# Fitting a nanobody to a surface of mixed charge

How does a binder grip a surface where acidic and basic side chains lie side by side? A charge that attracts one can repel its neighbour, and any polar group buried at the interface needs a partner to replace water. That is the problem posed by a patch of strands and loops on our target, a cupin type-2 domain-containing protein from Actinomycetes.

Target sequence: MPTAHADNSSDPTAGVSRTELQRSPSPTPGFEIIQTRFEIPVGKESGRHSHPGPEVGYIVQGDVDMVFDDRPVQHLHSGDPFLIPPGVIHNARNVGTIRTLMLSTYVVPVDQPLVTMY

Starting nanobody: EVQLVESGGGLVQPGGSLRLSCAASGFSLGGNNTIGWVRRAPGKGEELVARIFIPNDYTYYADSVKGRFTISADISKNTAYLQMNSLRVEDTAVYYCARDADLGLRGSDDGIWGQGTLVTVSS

Folding the sequences together gives this model.
Amino acid sequence: MPTAHADNSSDPTAGVSRTELQRSPSPTPGFEIIQTRFEIPVGKESGRHSHPGPEVGYIVQGDVDMVFDDRPVQHLHSGDPFLIPPGVIHNARNVGTIRTLMLSTYVVPVDQPLVTMY
Amino acid sequence: EVQLVESGGGLVQPGGSLRLSCAASGFSLGGNNTIGWVRRAPGKGEELVARIFIPNDYTYYADSVKGRFTISADISKNTAYLQMNSLRVEDTAVYYCARDADLGLRGSDDGIWGQGTLVTVSS
């Protein structure tokens, strides 16, 4: 059996990263606003996950299939906005030929993790 | 190499005070980072105690420590601090400094953590 012989191409999330850009209190008590840059290498994906608040996003560059457990895939391109409702499981897949860059803004409870993986 | 190194732990009586330090190297605390303090008490899980997003001085405190603990940073020394006042036996734990621990995808990106410093509150 080929094992993980240090070949990161077998890890579908290899090289994916989330970089914090801003963090601010929200006007709604108990919530905060987080803005991130999310990067997905060619042929890679975020993995199935959810957030405890809405994700309001924008594709800065690349082509992304937003795959959901409970709804049709959303095909996104550079310049496209997107919105992920709270608790909705999604997986962002880079289906293009260049690295995906996404700008995402979250409004989430201050006392919960931003990401739940499935 | 990015590192966080905690110091300042020790034995203190209830009602006492202690200041923990978290020295950062390999990156600037003045950048877009959230620095936090997480504690592990014996037989218990992790509790986020406090965090600060340094560029806009935005802090969060767990209800268990609010009013007693203060997180701060000195960018010129590249060091974050946790001032702990009115200490209680329940504050006994290993305290870890962490960068961006709440942003990663669990299992693939857990942030940057120091080694921990022990705080014991006991009469």

All structures and effects on binding here are computed predictions, not measurements. Numbering is sequential along each chain, not by an antibody scheme, and residues belong to the binder unless labelled as the target's.

The site includes acidic target E20 and E32 and basic target R18 and R23, which the nanobody meets with its loops CDR1, CDR2 and CDR3. Each design modifies the current lead, the best sequence so far, and its changes carry forward only if it takes over that role.

## 1. Positions 34 and 102

In simulations, the variant with T to R at position 34 and D to R at position 102 binds far less favorably than the starting nanobody. T34 in CDR1 hydrogen bonds to target E20 and R23, while D102 in CDR3 forms a salt bridge with that same arginine. The variant cannot be placed reliably, so repulsion between the new arginines and target R23 is only an inference.

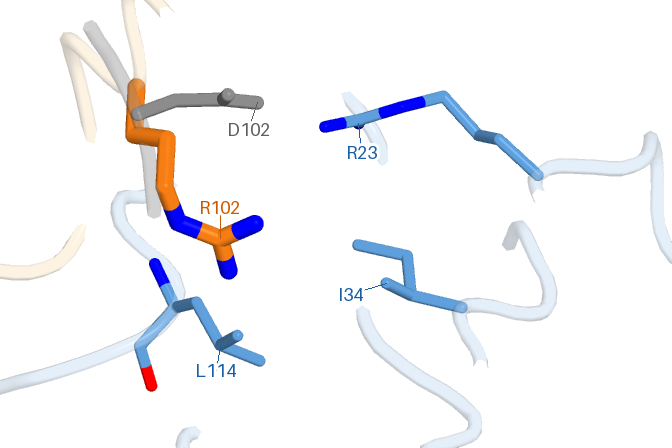
D to R at position 102, overlaid on the earlier pose near target R23, I34 and L114, with the old side chain gray, the new one orange and target residues blue. Here and below, any dashes link polar atoms that lie close in one sampled model; the text follows the consensus of the predictions, so the two can differ.

## 2. Positions 53 and 105

Introducing F to L at position 53 and L to S at position 105 is predicted to lower binding sharply. F53 in CDR2 rests against target E20, Q22 and R23, whereas L105 in CDR3 only grazes the target. No dependable complex emerges, but leucine may be a poor substitute for a flat ring lying across long polar side chains.

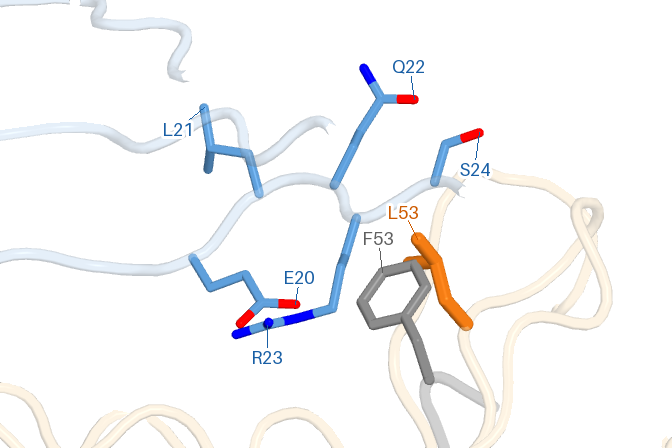
F to L at position 53, beside target E20 through S24.

## 3. Positions 51 and 106

Introduced into the current lead, R to E at position 51 and R to W at position 106 produce a large computed loss in binding. R51 in CDR2 lies near the like charge of target R23, yet forms a salt bridge with target E32 and a hydrogen bond to the backbone of target V110. R106 merely brushes target M117. The new arrangement is uncertain, though glutamate could turn the salt bridge into a repulsion.

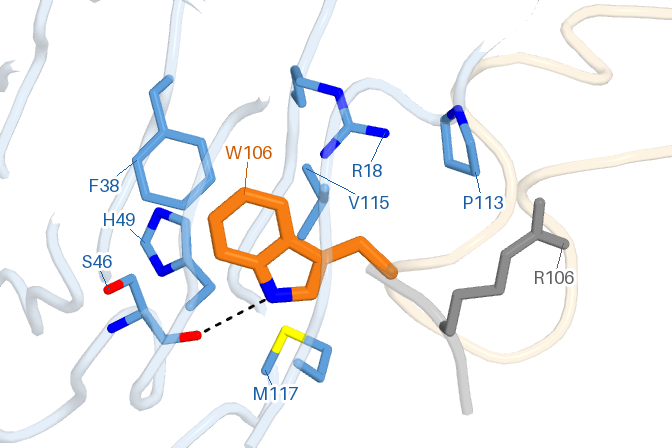
R to W at position 106, with target R18, F38, P113 and M117.

## 4. Positions 34 and 58

With T to E at position 34 and Y to W at position 58, the modelled interaction suffers badly. Y58 in CDR2 lies against target R23, S24, P25 and E32 and hydrogen bonds to that glutamate. Tryptophan lacks the hydroxyl, and E34 would bring an acid toward target E20. Either could hurt, and there is no trustworthy structure to check.

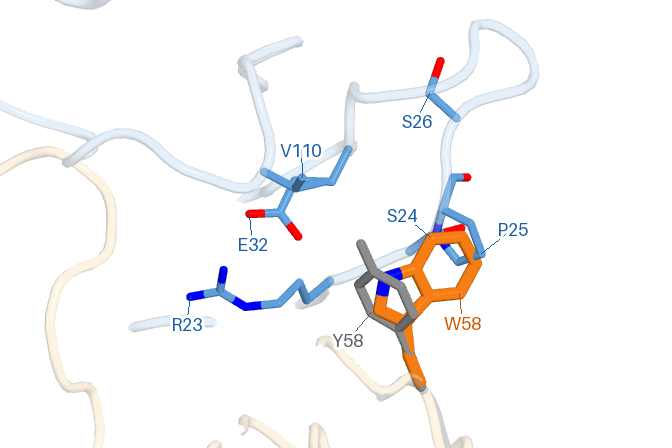
Y to W at position 58, overlaid near target R23, P25 and E32.

## 5. Positions 100 and 109

One would expect the variant with D to G at both positions 100 and 109 to bind more tightly than the current lead. D100 sits close to another acid, target E20, while G100 only skims target E20 and R23. Position 109 makes no lasting contact in either form, so relief of repulsion at position 100 is plausible, though not isolated.

The binder also shifts. A101 now meets target E20, and its backbone hydrogen bonds to target R23. D102 leaves its salt bridge with target R23 and the nearby charge of target E32 to bond with the backbone of target L114, while L103 loses its backbone hydrogen bond to target R18. This design becomes the current lead.

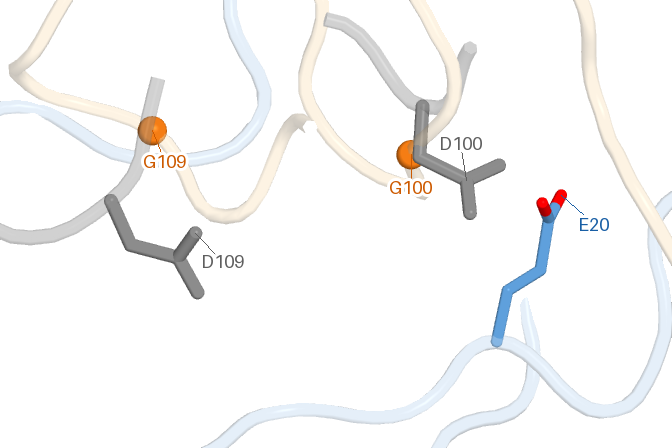
D to G at positions 100 and 109, with target E20.

## 6. Positions 53 and 102

With F to L at position 53 and D to T at position 102, predicted binding is much poorer. In the current lead, D102 hydrogen bonds to the backbone of target L114 and V115. Neutral, branched threonine may not reproduce those bonds, and the F53 ring is gone too. The variant's placement is unresolved.

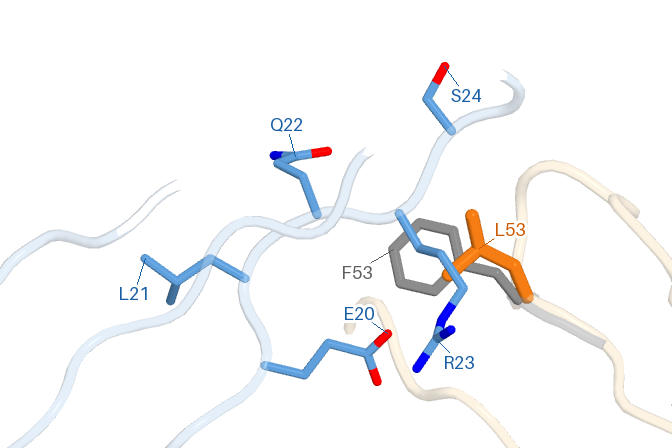
F to L at position 53, overlaid near target E20, Q22 and R23.

## 7. Positions 100 and 102

In simulations, the variant with G to M at position 100 and D to I at position 102 binds far less favorably than the current lead. Its contacts cannot be assigned, but methionine may crowd target E20 and R23, and an isoleucine side chain cannot hydrogen bond to the target backbone as D102 does.

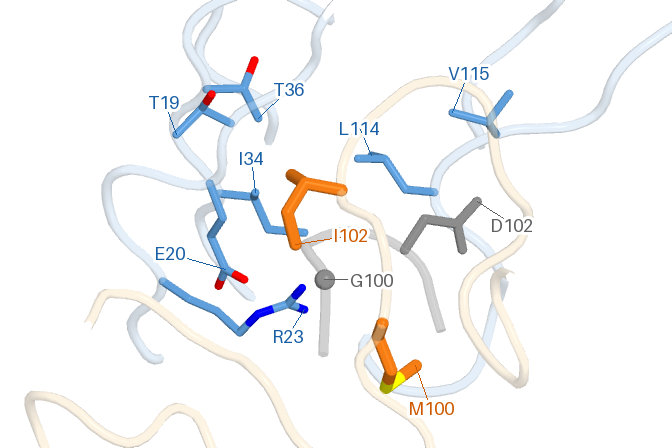
G to M at position 100 and D to I at position 102, with target E20, R23, L114 and V115.

## 8. Positions 51 and 58

Introducing R to L at position 51 and Y to H at position 58 is predicted to lower binding greatly. Both original residues are polar partners of target E32. Leucine has no charge and histidine has less reach than tyrosine, so that glutamate may go unsatisfied, although no clear binding geometry confirms this.

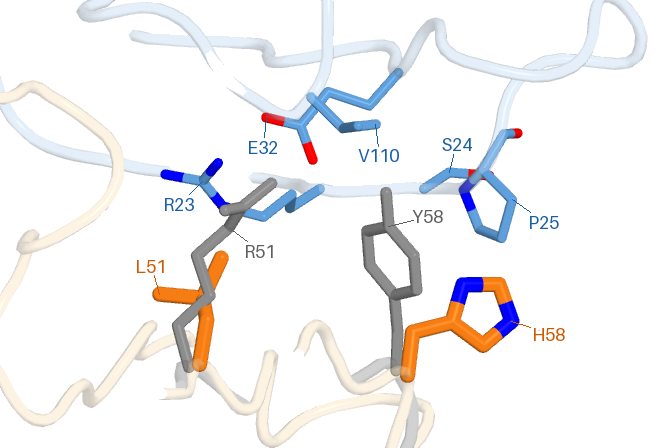
R to L at position 51 and Y to H at position 58, overlaid near target R23, E32 and V110.

## 9. Positions 105 and 107

Together, L to S at position 105 and G to A at position 107 produce a computed gain in binding. Neither old residue holds a stable contact in the current lead, whereas S105 settles against target P113 and A107 lightly touches target M117. Either may help, and both carry forward in the new lead. The same serine appears in design 2, which casts suspicion on the change at position 53 there, although the backgrounds differ.

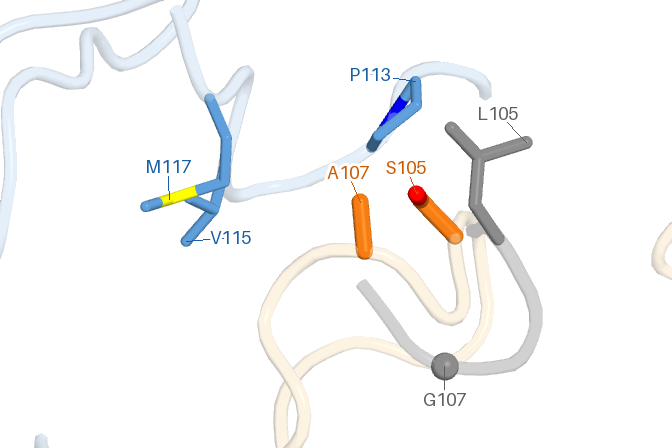
L to S at position 105 and G to A at position 107, with target P113, V115 and M117.

## 10. Positions 32 and 100

With N to D at position 32 and G to L at position 100, the modelled interaction suffers severely. N32 in CDR1 lies against target L21 and hydrogen bonds to its backbone. The variant has no reliable pose. Aspartate's charge and lack of a donor group may matter, as may leucine's bulk beside target E20.

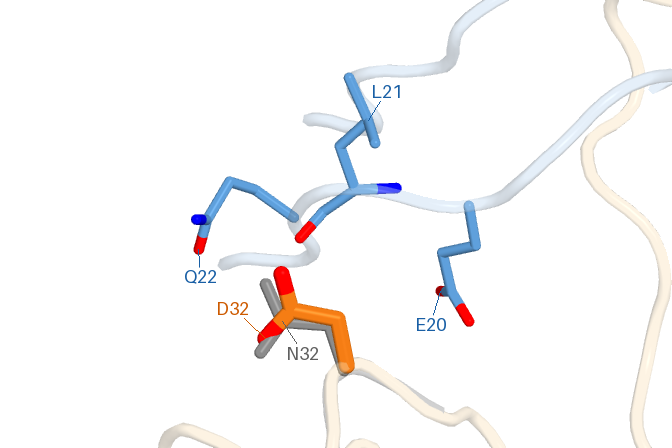
N to D at position 32, overlaid near target E20, L21 and Q22.

## 11. Positions 58 and 102

One would expect the variant with Y to K at position 58 and D to W at position 102 to bind far more weakly. It gives up the ring against target R23 through P25 and the small acid that grips the backbone of target L114 and V115. Lysine could in principle pair with target E32, but no convincing complex appears.

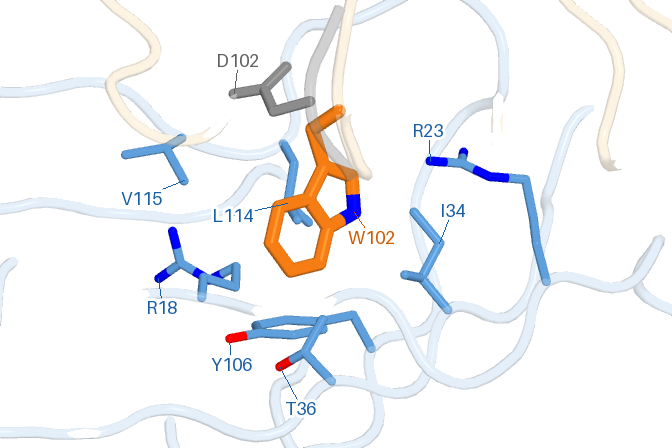
D to W at position 102, overlaid near target R18, R23, L114 and V115.

## 12. Positions 100 and 105

If we change G to N at position 100 and S to L at position 105, predicted binding is much poorer. N100 just grazes target E20, and L105 trades serine's contact with target P113 for target R18, F38 and M117. The binder shifts: A101 loses its hold on target E20 and R23, T34 no longer rests on target R23, and D102 again pairs with that arginine, near target E32. The new leucine contacts apparently fail to compensate.

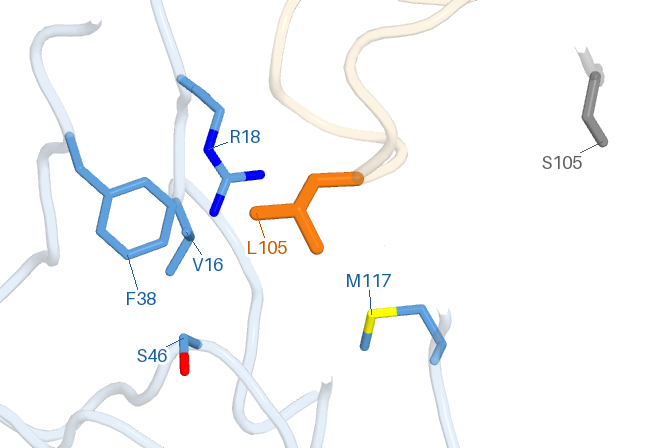
S to L at position 105, with the old binder overlaid on the new pose near target R18, F38 and M117.

## 13. Positions 34 and 53

In simulations, the variant with T to D at position 34 and F to L at position 53 binds far less favorably. Threonine's hydroxyl can both donate and accept hydrogen bonds, which suits target E20 and R23. Aspartate may repel the glutamate, but the F53 ring is also missing and the new contacts are unknown.

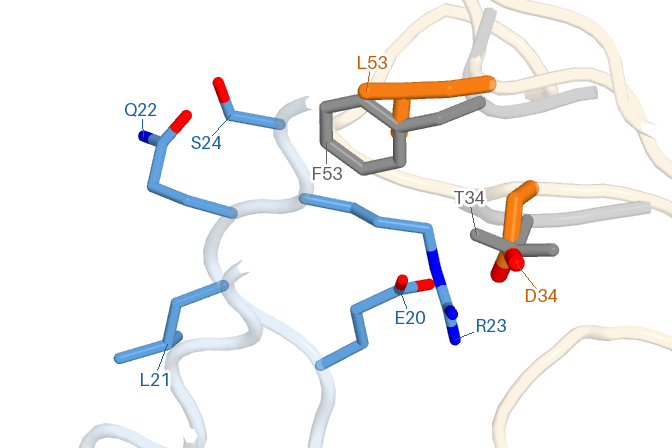
T to D at position 34 and F to L at position 53, overlaid near target E20 through S24.

## 14. Positions 51 and 53

Introducing R to E at position 51 and F to I at position 53 is predicted to lower binding steeply. The complex is poorly defined. Charge reversal beside target E32 is again a suspect, and isoleucine, like leucine, offers no flat face to target E20, Q22 and R23.

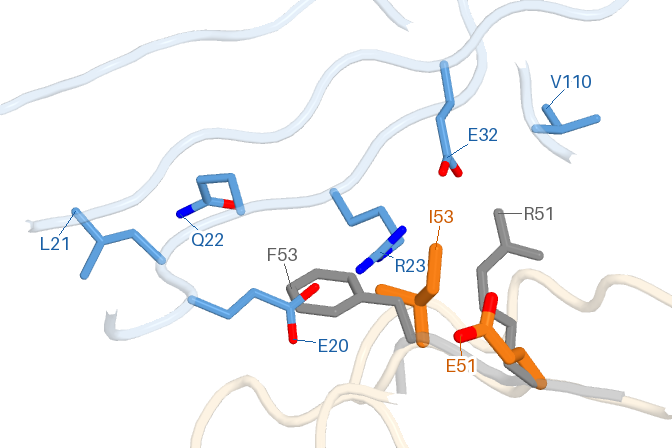
R to E at position 51 and F to I at position 53, overlaid near target Q22, R23 and E32.

## 15. Positions 57 and 101

Introduced into the current lead, D to G at position 57 and A to P at position 101 produce a computed gain in binding. Position 57 has no persistent contact before or after. P101 keeps the backbone hydrogen bond to target R23 and leans on target R18 instead of target E20. Proline may stiffen CDR3 in a useful shape, though removing the acid could also contribute. This design becomes the current lead.

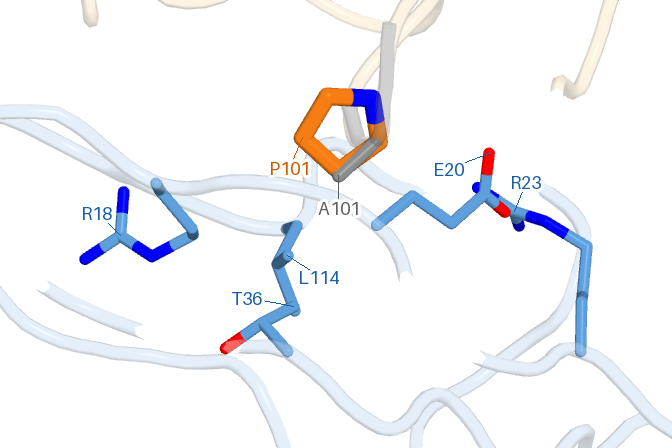
A to P at position 101, with target R18, E20 and R23.

## 16. Positions 51 and 102

With R to L at position 51 and D to Y at position 102, the modelled interaction suffers greatly. L51 only brushes target R23, E32 and V110, losing arginine's salt bridge and hydrogen bond. Y102 hydrogen bonds to target R18 and lies against target L114 and V115, but no longer bonds to their backbone. The lost polar contacts seem to outweigh the new ones.

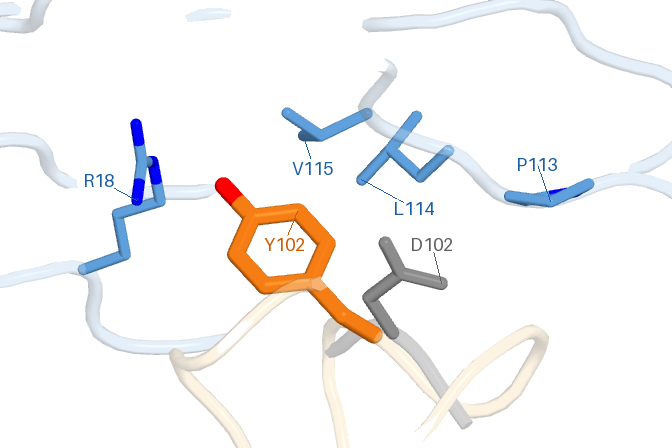
D to Y at position 102, with target R18, P113, L114 and V115.

## 17. Positions 100 and 110

One would expect the variant with G to N at position 100 and D to P at position 110 to bind far more weakly. D110 holds target R18 through a salt bridge and a hydrogen bond to its backbone, while P110 finds no stable partner. N100 skims target E20, and the binder shifts, parting P101 from target R18. D102 returns to target R23 as in design 12, suggesting that the shared asparagine promotes the shift.

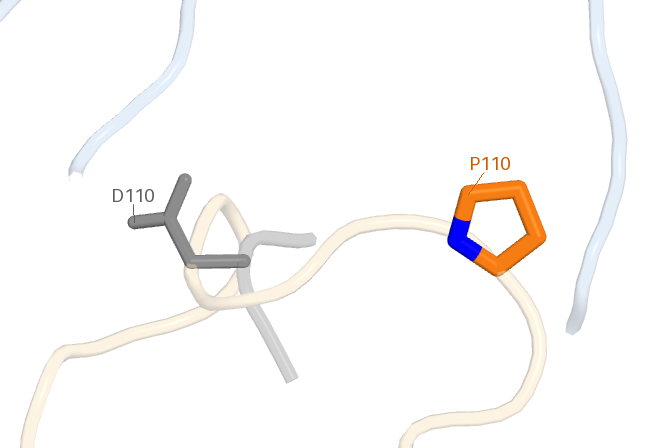
D to P at position 110, with the old binder overlaid on the new pose and no target residue near enough to draw.

## 18. Positions 102 and 105

If we change D to G at position 102 and S to R at position 105, predicted binding is much poorer. Glycine has no side chain to reach the backbone of target L114 and V115, and arginine may fit poorly beside target P113. Both ideas are tentative because the variant's position is uncertain.

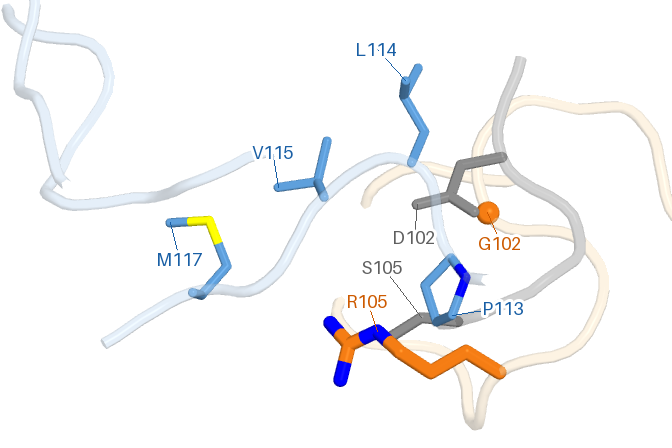
D to G at position 102 and S to R at position 105, overlaid near target P113, L114, V115 and M117.

## What this target wants

Design 15 is the best overall, with far better predicted binding than the start. It carries D to G at positions 57, 100 and 109, A to P at position 101, L to S at position 105 and G to A at position 107.

Final sequence: EVQLVESGGGLVQPGGSLRLSCAASGFSLGGNNTIGWVRRAPGKGEELVARIFIPNGYTYYADSVKGRFTISADISKNTAYLQMNSLRVEDTAVYYCARGPDLGSRASGDGIWGQGTLVTVSS

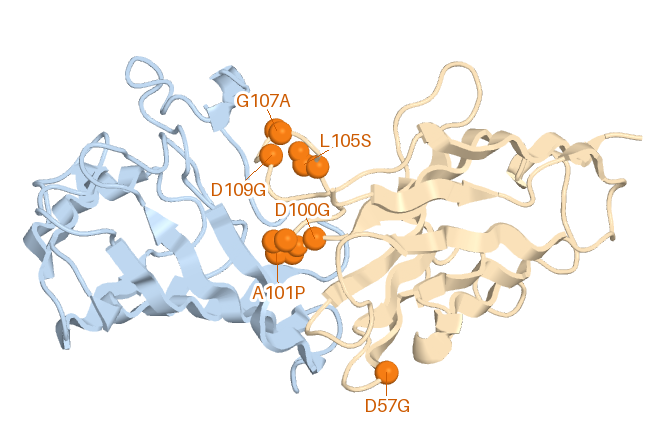
The whole final complex, with the target pale blue, the binder pale orange and side chains that differ from the start as orange spheres.

Because every change comes paired with another, preferences at single positions are inferences. Along the target's strands, the predictions favor neutral hydrogen bonding groups at N32 and T34, an aromatic face at F53, and R51 and Y58 as partners for target E32. N56 and Y60 also make contact but are untested.

In CDR3, they favor glycine at position 100 beside target E20, P101 and D110 against target R18, and aspartate at position 102 for the backbone of target L114 and V115. Small side chains at positions 105 and 107 fit against target P113 and M117.

The predictions disfavor designs that put a charge at position 34, an aliphatic residue at position 53 or anything larger than glycine at position 100, or that replace R51, Y58 or D102. They favor preserving the polar and aromatic contacts while adjusting the CDR3 residues around them.